Engineer: The target is a RidA family protein from Alphaproteobacteria: MIRRFPGNRTGRCGAVVHNGLVYAVATDTSSANGIEMQTRKALAELESQLAEAGSGKSGLLQATVYLRNMDDKAAMDAVWCDWIGCQDNWPQRACVGTDLAGNDLIEIVVTAAVLD

The starting minibinder is: MRYPYRDDAAVRDEIARLLAEHFDDVERVEVETSEDYRFVRAEVAFSAPDRPRVVGVVWPEPGMPLEDVARRLAAKVRENRAASR

In silico complex, binder last:
Amino acid sequence: MIRRFPGNRTGRCGAVVHNGLVYAVATDTSSANGIEMQTRKALAELESQLAEAGSGKSGLLQATVYLRNMDDKAAMDAVWCDWIGCQDNWPQRACVGTDLAGNDLIEIVVTAAVLD
Amino acid sequence: MRYPYRDDAAVRDEIARLLAEHFDDVERVEVETSEDYRFVRAEVAFSAPDRPRVVGVVWPEPGMPLEDVARRLAAKVRENRAASR
Repeated sequence: MIRRFPGNRTGRCGAVVHNGLVYAVATDTSSANGIEMQTRKALAELESQLAEAGSGKSGLLQATVYLRNMDDKAAMDAVWCDWIGCQDNWPQRACVGTDLAGNDLIEIVVTAAVLD
Repeated sequence: MRYPYRDDAAVRDEIARLLAEHFDDVERVEVETSEDYRFVRAEVAFSAPDRPRVVGVVWPEPGMPLEDVARRLAAKVRENRAASR
């Protein structure tokens, strides 16, 4: 059975759960200034979505990080590493440069396992 | 020694040495700094083979004594180590 968790945007939801897997996407909708703050806010949103779906950072399997500017990768990585912390939480991760909507500097797409 | 505005190997090595003193089971500490974003990131590998590596990151003010940078990193590493699982 597919479970869908509401989001704030027409035509898409916050998270989807199917077969013990969580699919989620996070960005900073507040358009905070700069990559460090946008990364912190995107990760906070992701953490909230994962928690609602019965998961968390320890359940992360794969993450794709989209950056508007690859020159920001080191700053994004610092915030990410501060958040993910322990090696037991480290997912597979790719980081890809691409254009993003509006003032978004980062968008994070993940697959995670439902915990407990 | 004080935290400079620039990336400097002597500074990274001293932070790693000081950070290792906050633990009794460290195998290795790797430190990275960023001049543009003024962060200090440390990855700590512990001696026991079943212990995961732990990362801590701080954003110190310029001129902060390196002992204080290391102390803040140690606090973050302890926090992240305790939260693993």

Analyst: All structures and outcomes here come from computation, not from experiment.

Engineer: Give a verdict on P52R in the binder: tighter, looser, or same binding?

Analyst: Tighter, by prediction, so it becomes the running best. Pro52, on the third strand, lies against the target's Cys86, Gln87 and Asp88. Arginine gives up the Gln87 contact but forms a salt bridge with Asp88, which probably explains the gain.

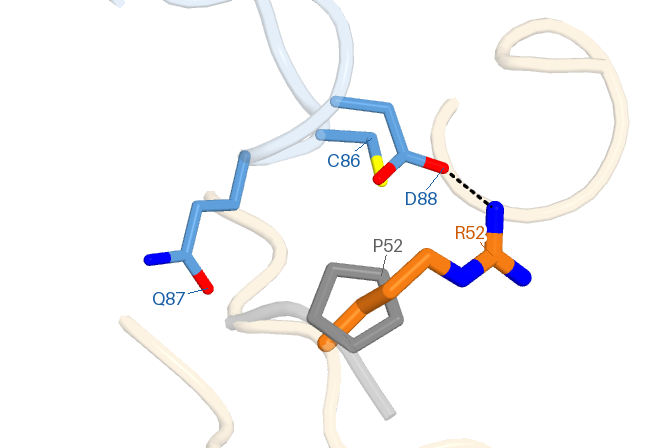
P52R beside target Cys86, Gln87 and Asp88, with the old side chain gray, the new one orange and target residues blue. Dashes in these pictures mark polar contacts in a single prediction; the discussion ignores those that don't recur across predictions.

Engineer: Tell me whether R41L affects binding.

Analyst: It doesn't appear to in the prediction, and Arg41 stays. Both side chains reach from the second strand to the target's Cys81, so the charge seems dispensable.

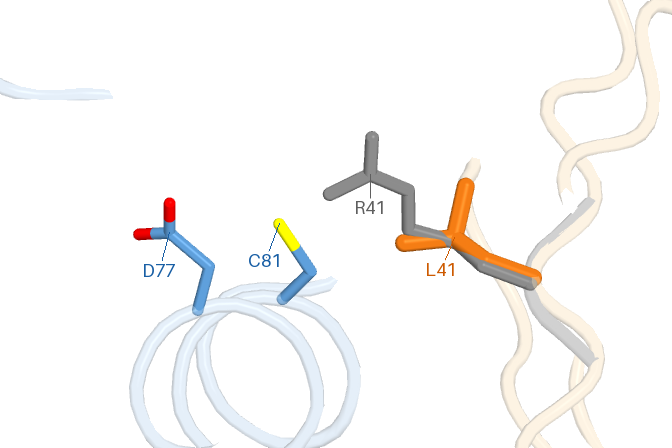
R41L near target Asp77 and Cys81.

Engineer: Does R41F cost us anything?

Analyst: Yes, predicted binding drops. Where Arg41 rested on the target's Cys81, phenylalanine leaves no reliable placement for the binder. A rigid ring may fit poorly there.

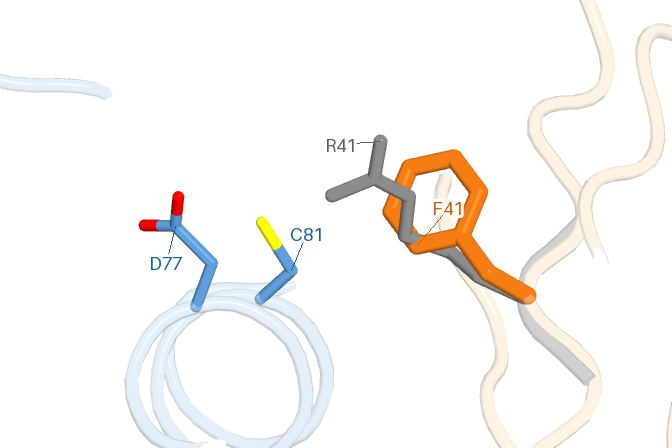
R41F near target Asp77 and Cys81.

Engineer: What's the verdict on Y37L, F39L, V57N and K76I together?

Analyst: Far looser, as modelled, with no dependable arrangement of the complex. The original residues meet the target's Asp71, Ala74, Ala75, Ala78 and Asp82. Two aromatic rings, a nonpolar valine and a salt bridge go at once, so no single mutation can be blamed.

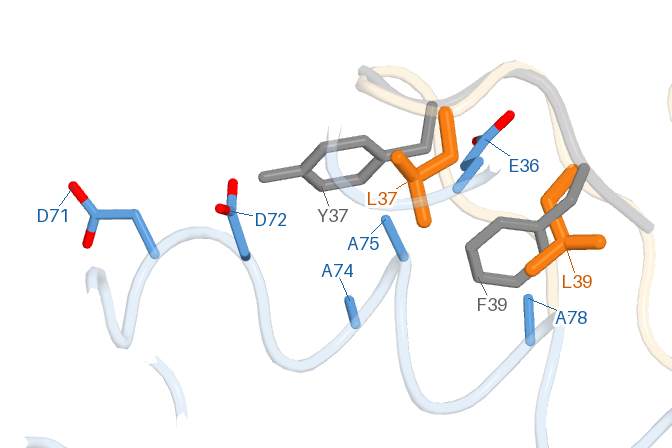
Y37L and F39L, laid onto the earlier pose, near target Asp71, Ala74, Ala75 and Ala78.

Engineer: Tell me whether V55N changes anything.

Analyst: It seems to: predicted binding improves greatly, and this is the new running best. Like valine, asparagine on the third strand touches the target's Cys81 and makes a backbone hydrogen bond with Gly85. Those unchanged contacts don't explain the gain.

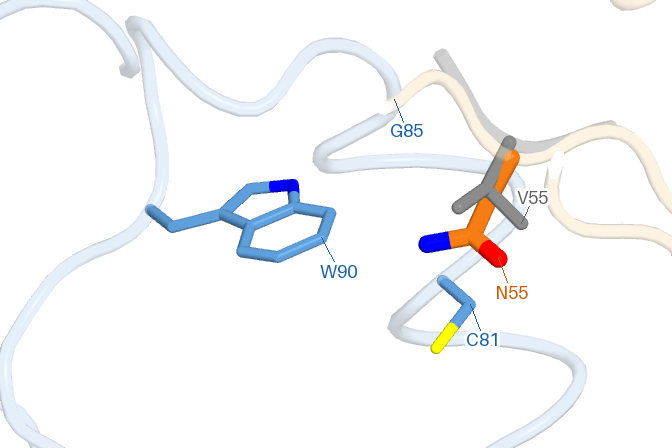
V55N near target Cys81, Gly85 and Trp90.

Engineer: Is there a cost to Y37W, E43K, R51A and V54I?

Analyst: Yes, a large predicted one. Trp37 trades tyrosine's hydrogen bond to the target's Asp72 for contact with Ile35. Lys43 loses a faint touch on target Trp90, while positions 51 and 54 keep their contacts. Elsewhere, Trp59 loses its hydrogen bond to target Glu36 and Arg52 its packing against Asp88. The damage may be shared.

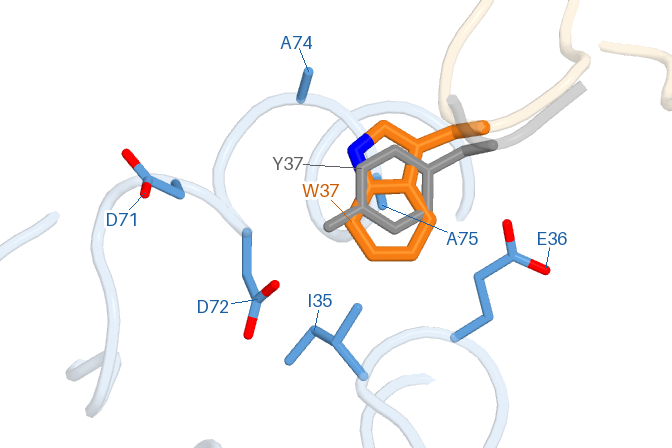
Y37W near target Ile35, Asp72 and Ala75.

Engineer: Tighter, looser or the same with Y37N, R53K, S84G and R85F?

Analyst: Much looser, the prediction says. Lys53 preserves the hydrogen bonds to target Gln87, but the other new residues disengage: position 37 from the target's Asp72 and Ala75, 84 from Cys86, and 85 from its salt bridge with Asp88. A new bridge from binder Arg38 to target Glu36 apparently cannot compensate.

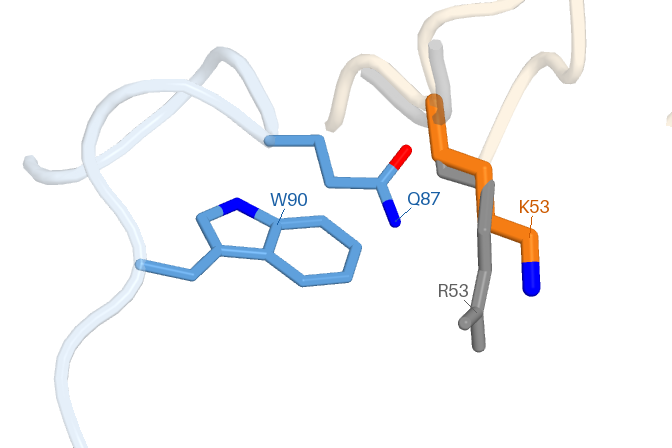
R53K beside target Gln87 and Trp90.

Engineer: Does R41M affect binding?

Analyst: It seems to: modelled binding weakens. Methionine still meets the target's Cys81, and binder Asn55 and Val57 gain packing, but Asn80 loses its hydrogen bond to the backbone of target Asp82. Since leucine was tolerated earlier, lost charge alone is an unlikely cause.

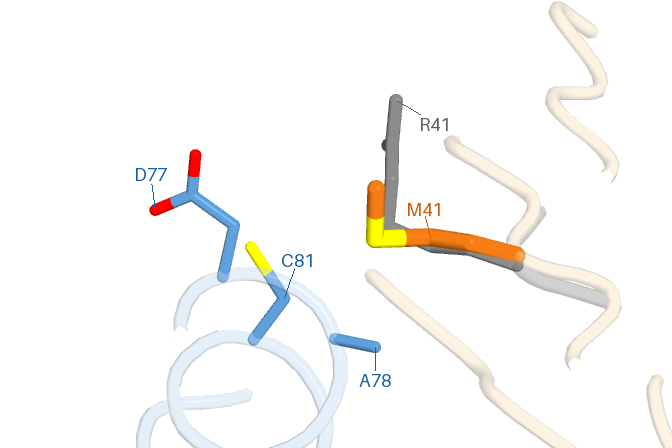
R41M near target Asp77, Ala78 and Cys81.

Engineer: Do we pay anything for F39I?

Analyst: Yes, some predicted binding is lost. This loop residue shifts from the target's Ala74 and Ala78 to Ala75 and Ala78, and binder Tyr37 loses its contacts. A flat ring probably covers these small alanines better than a branched chain.

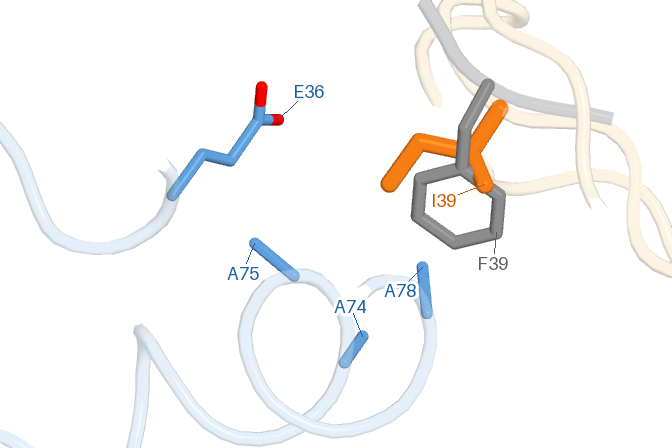
F39I near target Ala74, Ala75 and Ala78.

Engineer: Give a verdict on E27D, E32S, R41M and N55P.

Analyst: Looser, as computed. Positions 27 and 32 make no lasting target contact, and Met41 still touches target Cys81. Proline has no backbone NH to donate, and position 55 loses its hydrogen bond to target Gly85. But R41M was unfavorable alone, so proline's share is uncertain.

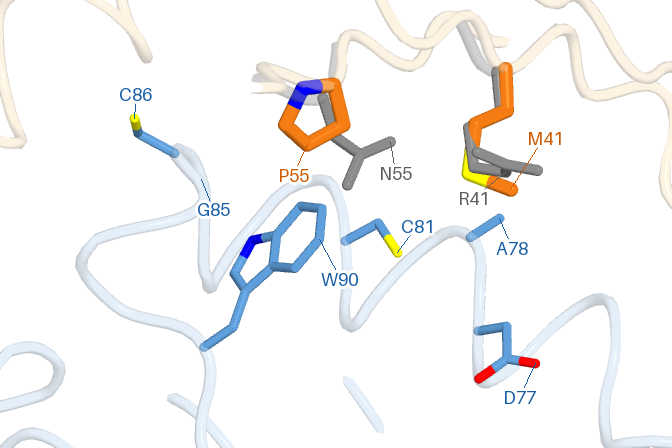
N55P and R41M near target Cys81, Gly85 and Trp90.

Engineer: Tell me whether K76F matters.

Analyst: It seems to: predicted binding weakens sharply. Lys76, on the second helix, forms a salt bridge with the target's Asp82. Phenylalanine cannot, and the binder no longer settles convincingly, suggesting that this charge pair is an anchor.

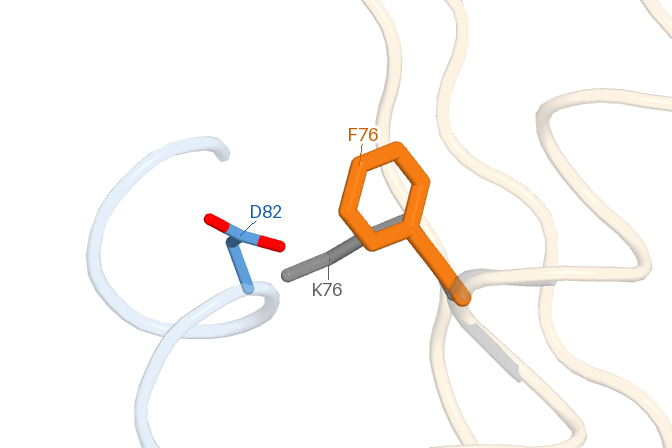
K76F beside target Asp82.

Engineer: Does D13A cost us anything?

Analyst: No, predicted binding holds, and the running best is unchanged. This position on the first helix has no persistent target contact with either residue.

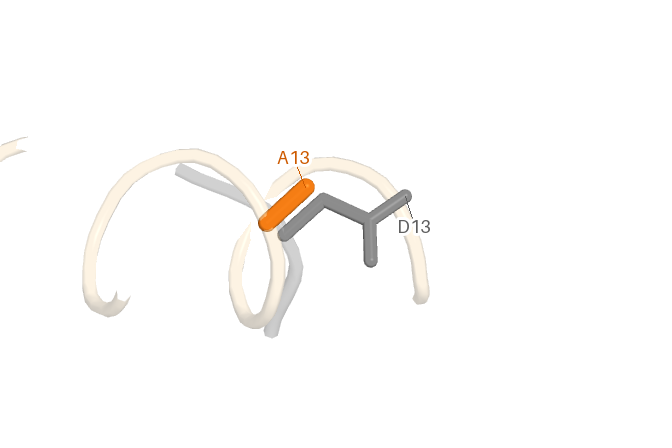
D13A, with no target residue close enough to draw.

Engineer: And N55A: tighter, looser or the same?

Analyst: Looser, by prediction. Alanine keeps the contact with target Cys81 and the backbone bond to Gly85. Asparagine's side chain seems to add something these contacts don't reveal.

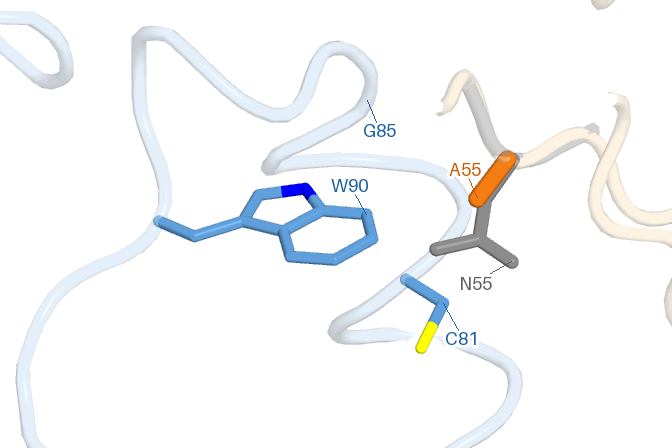
N55A near target Cys81, Gly85 and Trp90.

Engineer: Do V57M, K76Y, N80T and R85E affect binding?

Analyst: They seem to: computed binding falls steeply, and the binder's placement becomes uncertain. The original residues engage the target's Ala78, Asp82, Gly85 and Asp88. Both the Lys76 and Arg85 salt bridges become impossible, and Glu85 could repel target Asp88. That fits the K76F result without isolating a cause.

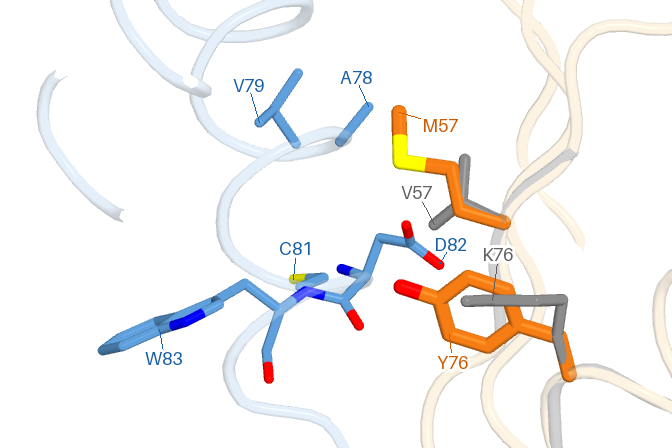
V57M and K76Y, laid onto the earlier pose, near target Ala78, Cys81 and Asp82.

Engineer: Is anything lost with Y37L alone?

Analyst: No, modelled binding holds, though the mutation isn't carried forward. Leucine gives up tyrosine's hydrogen bond to target Asp72 and its contact with Ala75, so both appear expendable. The loss in round four probably involved the other mutations.

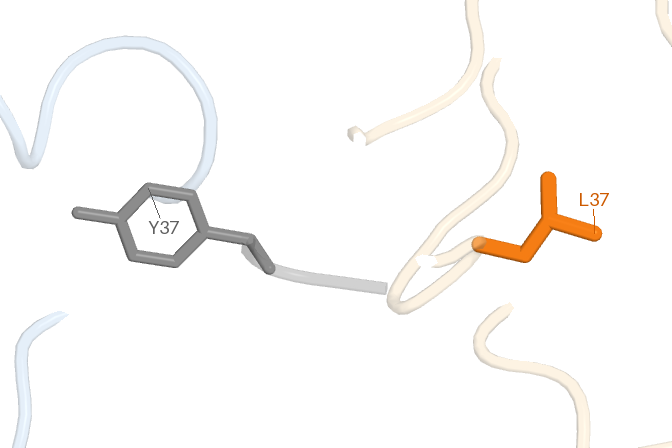
Y37L, with the old binder laid onto the new pose and no target residue close enough to draw.

Engineer: Your verdict on F39Q?

Analyst: Far looser, as predicted. Glutamine reaches the target's Ala78 but not Ala74. A polar amide likely suits this nonpolar patch poorly, and neither replacement tried alone matches the ring.

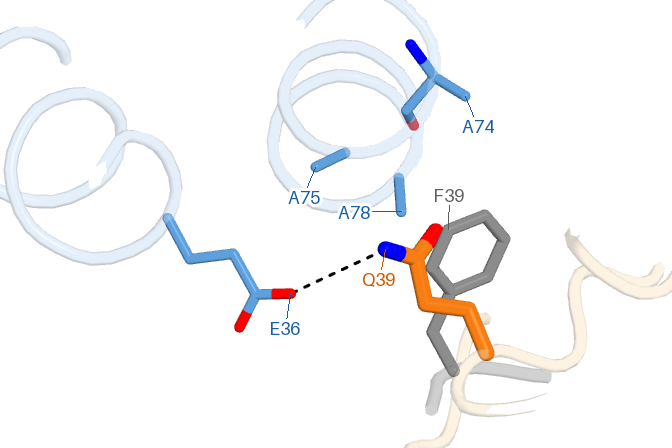
F39Q near target Ala74, Ala75 and Ala78.

Engineer: Tell me whether S84T affects binding.

Analyst: It doesn't appear to in the model, so Ser84 stays. Both small hydroxyl side chains sit on the second helix against the target's Cys86, and the extra methyl adds no evident benefit.

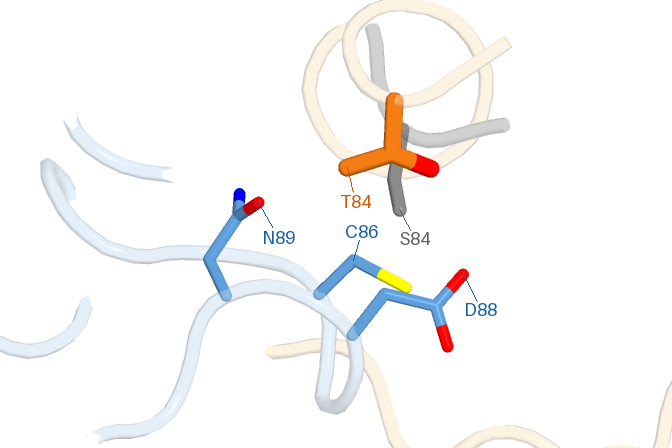
S84T near target Cys86, Asp88 and Asn89.

Engineer: Does N55D cost us anything?

Analyst: Yes, predicted binding declines. The contacts with target Cys81 and Gly85 persist, and binder Glu43 gains packing against target Trp90. With valine, alanine and aspartate all trailing asparagine, a neutral polar amide may suit this site, though the contacts don't show why.

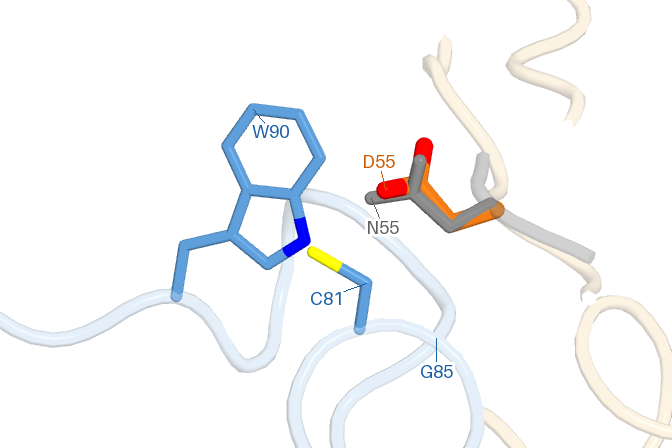
N55D near target Cys81, Gly85 and Trp90.

Engineer: Give a verdict on Y5E, R53S, P65S and A83E.

Analyst: Tighter, by prediction, and all four join the running best. Ser53 retains arginine's backbone bonds to target Gln87 and its contact with Trp90. Glu83 just grazes target Lys57, while positions 5 and 65 make no sustained contact. Binder Tyr37 disengages, but Arg38 gains a salt bridge to target Glu36, Phe39 adds Ala75 and Asn55 adds packing against Gly85. No one mutation can take the credit.

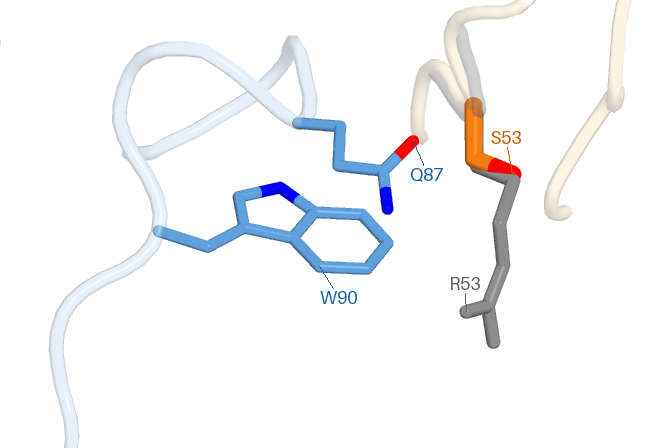
R53S beside target Gln87 and Trp90.

Engineer: Which design comes out best overall?

Analyst: That one, combining P52R, V55N, Y5E, R53S, P65S and A83E. It is predicted to bind far better than the start, with a confidently modelled interface: MRYPERDDAAVRDEIARLLAEHFDDVERVEVETSEDYRFVRAEVAFSAPDRRSVNGVVWPEPGMSLEDVARRLAAKVRENRAESR

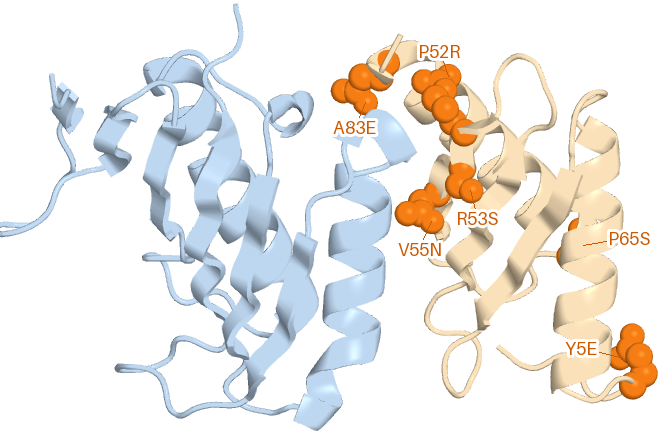
The final complex, with the target pale blue, the binder pale orange and side chains that differ from the start as orange spheres.

Engineer: What does this target want from a binder?

Analyst: The predictions favor a strand that hydrogen-bonds to the target's backbone at Gly85 and Gln87, through binder positions 55 and 53. Asparagine does best at 55, while 53 keeps its bonds with long or short side chains. They also favor positive charges facing the target's acids: Lys76 at Asp82, Arg52 at Asp88 and, less directly tested, Arg38 at Glu36.

The target's helix around Ala74, Ala75 and Ala78 suits nonpolar cover, especially from binder Phe39. Val57 and Trp59 extend that cover, though neither is tested alone. Arginine or leucine serves at 41, serine or threonine at 84, and Tyr37 appears optional.

The predictions argue against losing the charge at 76, replacing the ring at 39 with isoleucine or glutamine, putting phenylalanine or methionine at 41, and using valine, alanine or aspartate at 55.